Client: What is the target, and where does the antibody sit on it?

Consultant: It is a bacterial 3-dehydroquinate dehydratase. The modelled site covers its C-terminal helix and nearby parts of the fold.

Client: Here is the target sequence: MEEIHDALRGAAVPLGLDLAFFQSNHEGALIDRLHARDFDVAIVNAGGLTHTSIALRDALSAVQRPFIEVHLSDPARREPFRHVNYLADIALESIVGQGPRGYELALESIARRFGETHG

And the starting Fv: VH: EVQLVQSGAEVKKPGASVKVSCKASGYTFTNDFIHWVRQAPGQGLEWIGGIIPKFNYTKYRQKFQGRVTMTADTSTSTVYMELSSLRSEDTAVYYCARDNPITTEGYTERFGGVWGQGTLVTVSS VL: DVQVTQSPSSLSASVGDRVTITCRSSQSLQFLTGLTHLSWYLHKPGKAPQLLIYEVSNRASGVPDRFSGSGSGTDFTLTISSLQPEDFATYYCMQGRVLPWTFGQGTKVEIK

A model of the two together, with the target as the first chain:
């Protein structure tokens, strides 16, 4: 996990992005982190909560910050209960089935849209 | 079919403001990044800024910061660009554009592949 | 800002000719993943710009296969293999790797 974080920090520097990381198994901790509103845009891998958590969906909608949803594997090729997605319709994009590369694609999508503007 | 339809031509005096609309049809529009680009007579294409309507997130080119405001009405699938303190140099055709699509293995990225028809704004005394 | 520069600014060619337009960016347009956000547009007076090529070499839907793109890093090329009467227009390259989008100055293609 720390190796992925370090790789993403390294990738973010040339893109002009400042990364912060947060992980928790606890739905409430994730919601509290979003409510801090100390970010401009997020990359969200909610795991199983993608398919079950209206509370997380409501928090993401309420903070009014764009986010990219990431799934390391493709939920459509897994159990039928993973076919319900509470986040995709409110996400800026969904990146599925790309493994850890999905995070790099998300960073690049963010950089392309939210990078610095020079007059 | 996905379309962006813009409001009609405008003639303005220096110092006035203009508000151009861009209405999307054929898709649910709220998660898009909608860009605005202009072309002055005899000049190339110039990016002005953009908006993500779902989040009311805006980004403006620095030279327009302070003079441009972009807004959206998601109930009508319409974005607006307002340019104030108009000068003769602002005479141009103004386009809205949607990101183009790119698809790779479960990933779709969009780049400005769908454009509105353009709105001529003429600034003259 | 990332600048893109086209060459030539204009050209004259006959129907059936092979046409090549080049685009150079002031910095690499390639991302870590290999994605390269360089596009080509066709623009006729009174019409909206039309996307021809995205991601260097991919033709947009409905674009004839006589249009092709190539290149990497900072140097890119649009090729029209056999020019048709409907192809005379102004062509623009555009980088979208980072905002602001920036366009080349355009290449006007005129038919002799």
């Amino acid at each position: 996990m720390e190796e992925i974080h370090d790789a993403l920090r390294g990738a973010a520097v040339p893109l002009g992005l400042d990364l912060a990381f947060f992980q928790s198994n606890h739905e409430g901790a994730l919601i509290d982190r979003l409510h801090a509103r100390d970010f401009d845009v997020a990359i969200v891998n909610a795991g199983g909560l993608t398919h079950t958590s209206i509370a997380l969906r409501d928090a993401l909608s309420a903070v009014q910050r764009p986010f990219i949803e990431v799934h390391l594997s493709d939920p459509a090729r897994r159990e039928p209960f993973r076919h319900v997605n509470y986040l995709a319709d409110i996400a800026l994009e969904s990146i599925v089935g790309q493994g850890p590369r999905g995070y790099e694609l998300a960073l690049e999508s963010i950089a392309r849209r939210f990078g610095e503007t020079h007059g | 079919e996905v379309q962006l339809v813009q409001s009609g031509a405008e003639v303005k005096k220096p110092g006035a403001s203009v508000k151009v609309s861009c209405k999307a049809s054929g898709y649910t529009f709220t998660n898009d990044f909608i860009h605005w680009v202009r072309q002055a007579p005899g000049q190339g294409l110039e990016w002005i800024g953009g908006i993500i309507p779902k989040f009311n997130y805006t980004k403006y080119r620095q030279k327009f910061q302070g003079r441009v405001t972009m807004t959206a009405d998601t109930s009508t699938s319409t974005v607006y660009m307002e340019l104030s303190s108009l000068r003769s140099e602002d005479t141009a055709v103004y386009y809205c554009a949607r990101d183009n699509p790119i698809t790779t293995e479960g990933y779709t990225e969009r780049f400005g592949g769908v454009w509105g028809q353009g709105t001529l704004v003429t600034v003259s005394s | 800002d990332v600048q893109v520069t086209q060459s030539p600014s204009s050209l004259s060619a006959s129907v059936g000719d092979r046409v090549t337009i080049t685009c150079r960016s002031s910095q690499s347009l390639q991302f870590l993943t290999g994605l390269t956000h360089l596009s080509w547009y066709l623009h006729k007076p009174g019409k909206a710009p039309q996307l021809l090529i995205y991601e260097v070499s991919n033709r947009a839907s409905g674009v004839p296969d006589r249009f092709s793109g190539s290149g990497s890093g900072t140097d890119f090329t649009l090729t029209i293999s056999s020019l048709q009467p409907e192809d005379f227009a102004t062509y623009y390259c555009m980088q979208g790797r980072v905002l602001p989008w920036t366009f080349g100055q355009g290449t006007k293609v005129e038919i002799k």

How should I read the comparisons?

Consultant: The structures and the effect of each change are computed predictions, not measurements. Each mutant is compared with the parent sequence, meaning the best design so far. Antibody residues carry VH or VL, and all others are the target's. Numbering is sequential along each chain.

Client: What does VH N31K + VL G96D do?

Consultant: It outperforms the start in silico and becomes the parent sequence. In CDR-L3, aspartate forms a salt bridge with R112, which glycine hardly reached. In CDR-H1, lysine hydrogen-bonds to the backbone of A88 and D89, whereas asparagine bonded to that of A91. Either change could account for the gain.

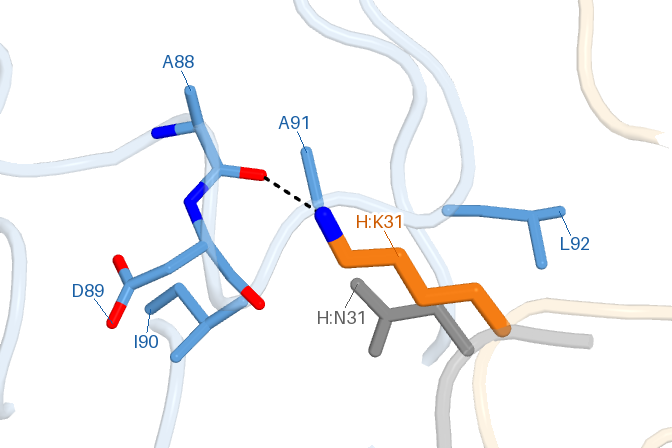
VH N31K beside target residues A88 to L92, with the old side chain gray, the new one orange and the target blue. The close-ups each come from a single predicted structure, whose polar contacts are dashed; the text goes by what most predictions agree on, which may be fewer bonds.

Client: And VL L32F + VL L99Y?

Consultant: This mutant performs about the same, so the parent sequence stays. The CDR-L1 phenylalanine adds contact with L15 but loses a hydrogen bond to E108. The CDR-L3 tyrosine still rests against R113, while its backbone pairing moves from G115 to H118. Gains and losses may cancel.

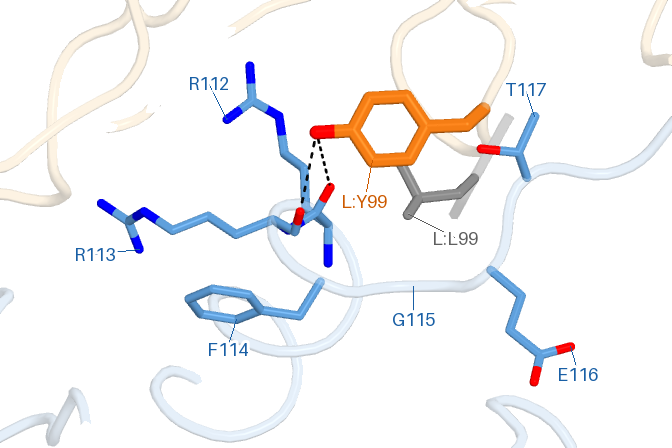
VL L99Y beside target residues R112 to T117.

Client: What about VH Y57W + VH D99E?

Consultant: The pair underperforms in silico. Tryptophan in CDR-H2 keeps the contact with F114 and adds R113. The longer acid in CDR-H3 still pairs with R112 but loses its salt bridge and hydrogen bond to R113. That loss is a plausible cause, though the two changes cannot be separated.

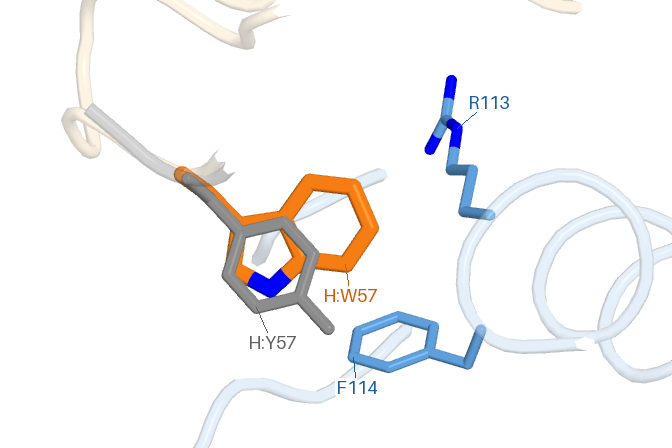
VH Y57W near target R113 and F114, with the old binder laid onto the new pose.

Client: How does VH R110P fare?

Consultant: It comes out roughly level with the parent sequence. This CDR-H3 arginine forms a salt bridge with E93 but sits near the like charges of R112 and R113. Proline removes both attraction and repulsion, perhaps an even trade.

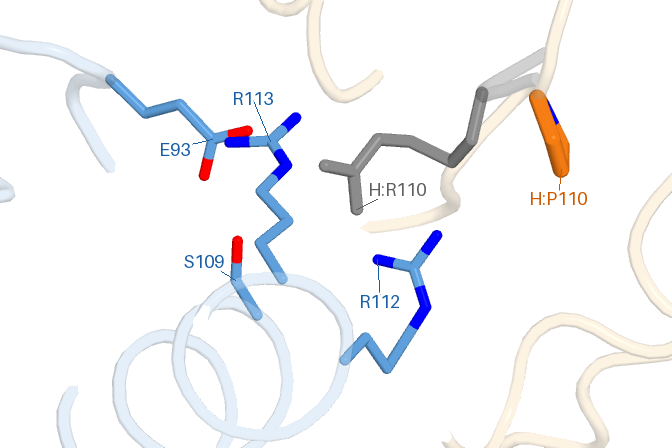
VH R110P with target E93, S109, R112 and R113.

Client: And VH R110W?

Consultant: Again there is little difference. Tryptophan only grazes R112, and new contacts from VH Y107 to I95 and V96 bring no net benefit. Arginine seems dispensable here, although it stays in the parent sequence.

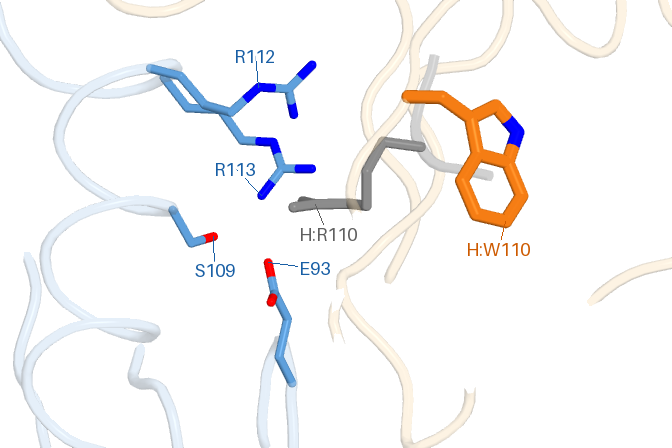
VH R110W with target E93, S109, R112 and R113.

Client: What happens with VL F31I?

Consultant: In silico, it underperforms. The CDR-L1 phenylalanine spans A11, L15, E108 and A111, while isoleucine reaches only E108. Covering this largely nonpolar patch appears to take the ring's breadth.

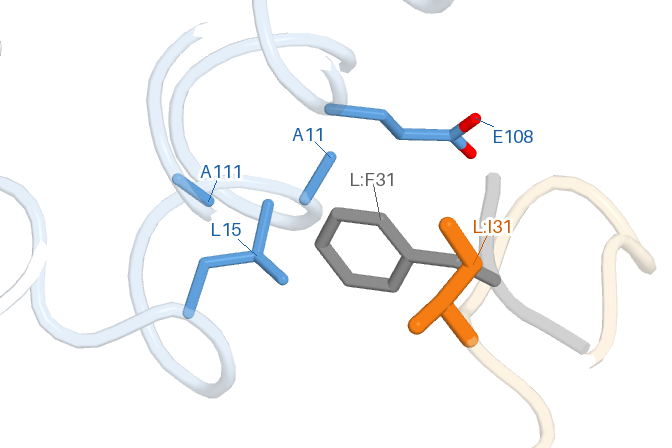
VL F31I with target A11, L15, E108 and A111.

Client: How about VL H37R?

Consultant: The result is about even, so it is not kept. Histidine in CDR-L1 hydrogen-bonds to E108, whereas arginine lies against the similarly charged R112. New hydrogen bonds elsewhere, including VH E109 to S109, may compensate.

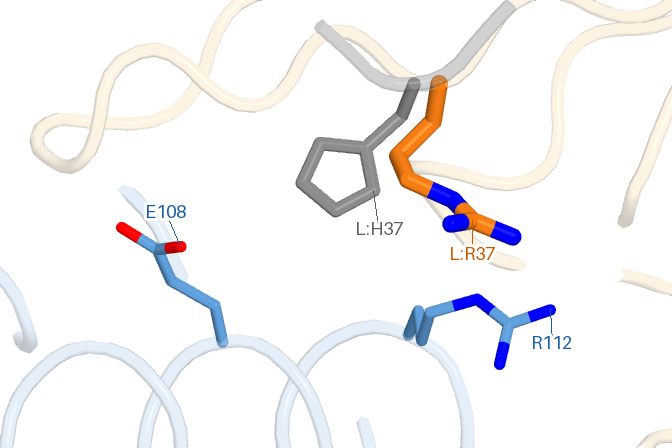
VL H37R with target E108 and R112.

Client: What does VL L99Q do?

Consultant: It underperforms the parent sequence in silico. Leucine lies against R112, R113 and F114 and pairs its backbone with G115. Glutamine exchanges these for hydrogen bonds to the backbone of R112 and R113, apparently a poor substitute for nonpolar packing.

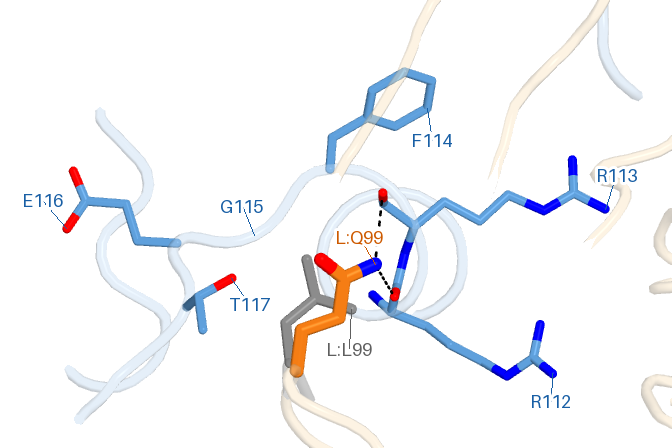
VL L99Q beside target residues R112 to T117.

Client: And VH T103Q?

Consultant: The prediction is essentially unchanged. This CDR-H3 threonine only brushes S94, and glutamine finds no lasting contact, so the position probably contributes little.

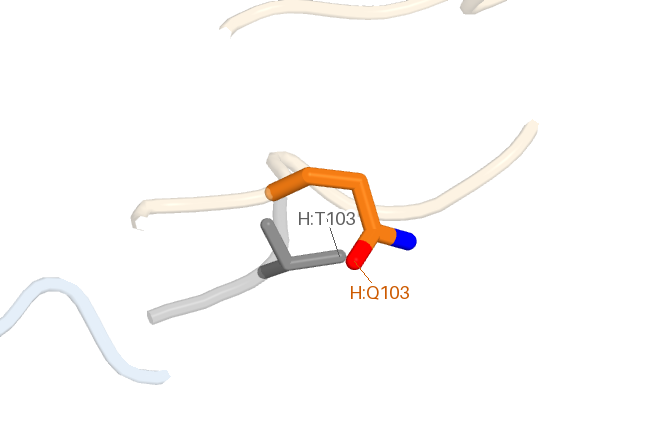
VH T103Q, with no target residue close enough to be drawn.

Client: What about VH I102F?

Consultant: This mutant outperforms in silico and is carried forward. The CDR-H3 backbone keeps its hydrogen bond to E93, while packing shifts from E93, I95 and S109 to I95 and L105. The larger ring probably suits those two hydrophobic side chains.

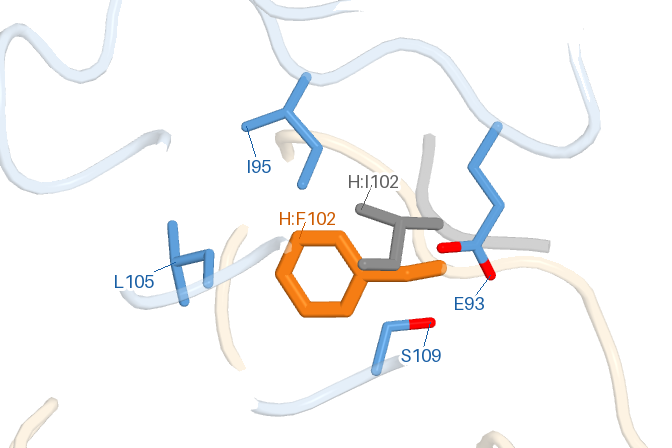
VH I102F with target E93, I95, L105 and S109.

Client: How does VH F33Y + VH R110W compare?

Consultant: Against the new parent sequence, it underperforms in silico. The CDR-H1 tyrosine keeps R113, touches L92 and hydrogen-bonds to E93, while tryptophan rests on R112. These contacts don't explain the decline, though VL loses contacts with L15, A111 and T117. VH R110W was neutral on the earlier parent sequence, which casts suspicion on the tyrosine without isolating it.

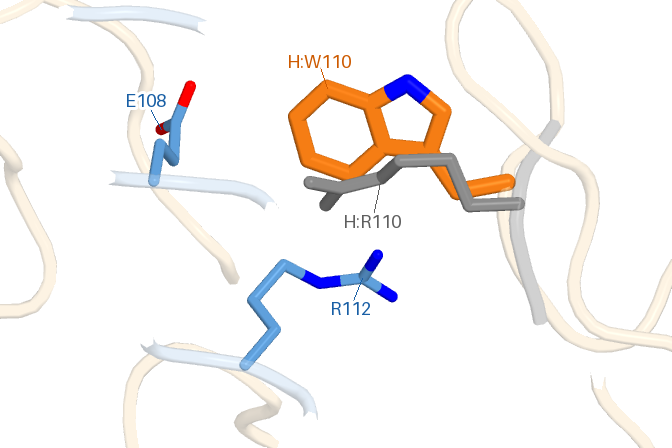
VH R110W with target E108 and R112.

Client: And VH F33T + VH K54V?

Consultant: It underperforms by a wide margin in silico. Threonine replaces the ring's packing against R113 with a hydrogen bond, and VH D99 and VH N100 lose their bonds to that arginine. Valine in CDR-H2 gives up only faint contacts with D89 and I90. Disruption around R113 is the likelier cause, though both changes may contribute.

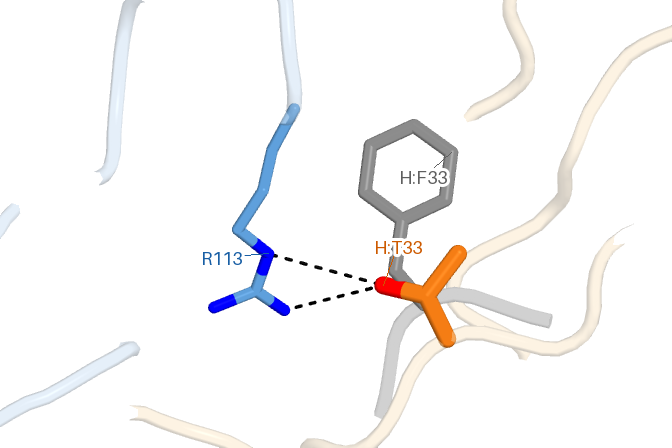
VH F33T with target R113.

Client: What happens with VL L35S + VL R97L?

Consultant: Together they outperform in silico, and both enter the parent sequence. Serine in CDR-L1 gives up most of leucine's contact with E108. In CDR-L3, leucine settles against L15, where arginine only skimmed L15, A111 and R112. A nonpolar partner for L15 and less positive charge near R112 could both help, but neither change is tested alone.

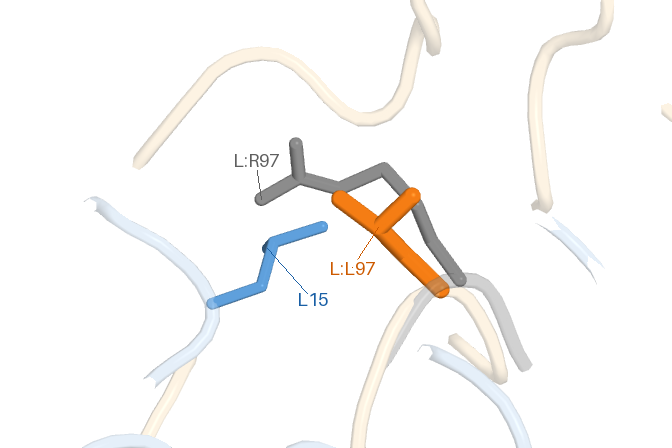
VL R97L with target L15.

Client: How about VH D99G?

Consultant: In silico, this mutant underperforms heavily. The contacts explain little, since the aspartate now only grazes R112 and R113, and glycine makes no stable contact. The acid may offset their charge or support the shape of CDR-H3.

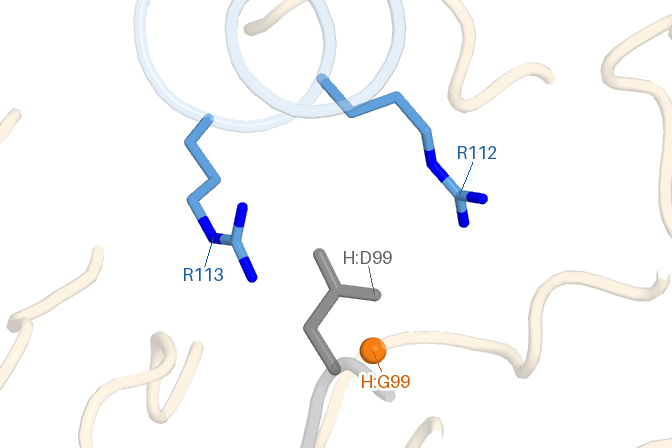
VH D99G with target R112 and R113.

Client: And VL L99W?

Consultant: Tryptophan underperforms leucine in silico. Backbone pairing with T117 survives, but the pairing with G115 and the packing against R113 disappear. Glutamine also lost that packing, while tyrosine kept it in a neutral mutant, suggesting that the fit against R113 matters.

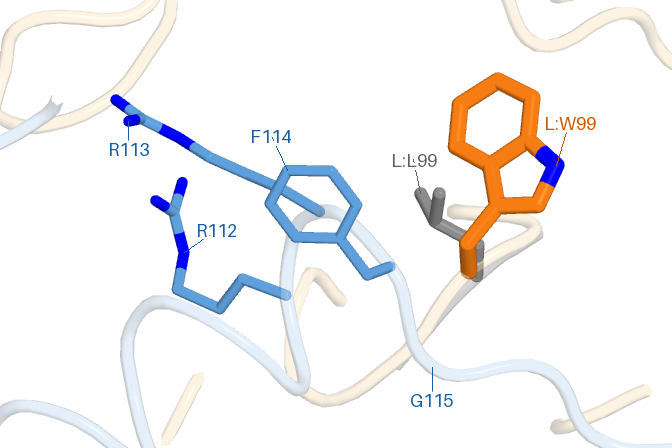
VL L99W beside target residues R112 to G115.

Client: Which design ranks highest overall?

Consultant: The one carrying VH N31K + VH I102F + VL L35S + VL G96D + VL R97L. It far outperforms the start in silico, and its interface is predicted with confidence. Its sequence is: VH: EVQLVQSGAEVKKPGASVKVSCKASGYTFTKDFIHWVRQAPGQGLEWIGGIIPKFNYTKYRQKFQGRVTMTADTSTSTVYMELSSLRSEDTAVYYCARDNPFTTEGYTERFGGVWGQGTLVTVSS VL: DVQVTQSPSSLSASVGDRVTITCRSSQSLQFLTGSTHLSWYLHKPGKAPQLLIYEVSNRASGVPDRFSGSGSGTDFTLTISSLQPEDFATYYCMQDLVLPWTFGQGTKVEIK

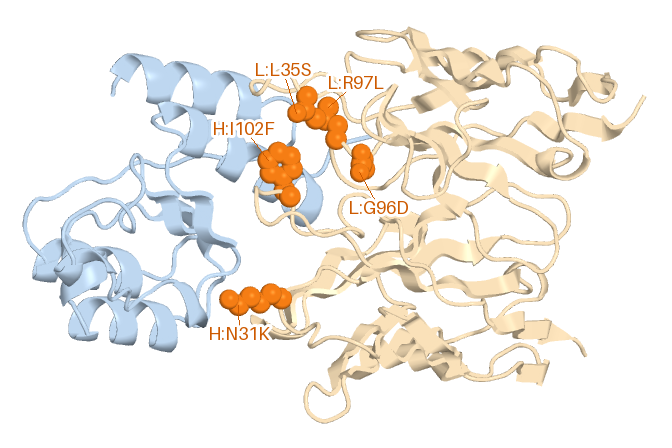
The whole final complex, with the target pale blue, the binder pale orange and the side chains that differ from the start as orange spheres.

Client: So what does this target want from a binder?

Consultant: Around R112 and R113, the predictions favor acids alongside nonpolar packing. VL D96 forms a salt bridge with R112, VH D99 sits nearby, and VH F33 and VL L99 lie against R113. VL L99 also pairs its backbone with G115 and T117.

They favor hydrophobic cover for the A11 and L15 patch, from the ring of VL F31 and the leucines VL L32 and VL L97. Phenylalanine is preferred to isoleucine at VH 102, which rests on S109 in the final model. VH I52, VH F55 and VH Y57 together cover P66, L92 and F114. Polar contacts complete the interface: VH K31 with the backbone of D89 and A91, VH K59 with E116, and VL T33 and VL H37 with E108.

The predictions argue against glycine at VH 99, isoleucine at VL 31, and glutamine or tryptophan at VL 99. Replacing VH F33 also looks risky, as does VH Y57W + VH D99E, though that evidence comes only from paired changes. VH 103 and VH 110 tolerate the single changes tried but gain nothing from them.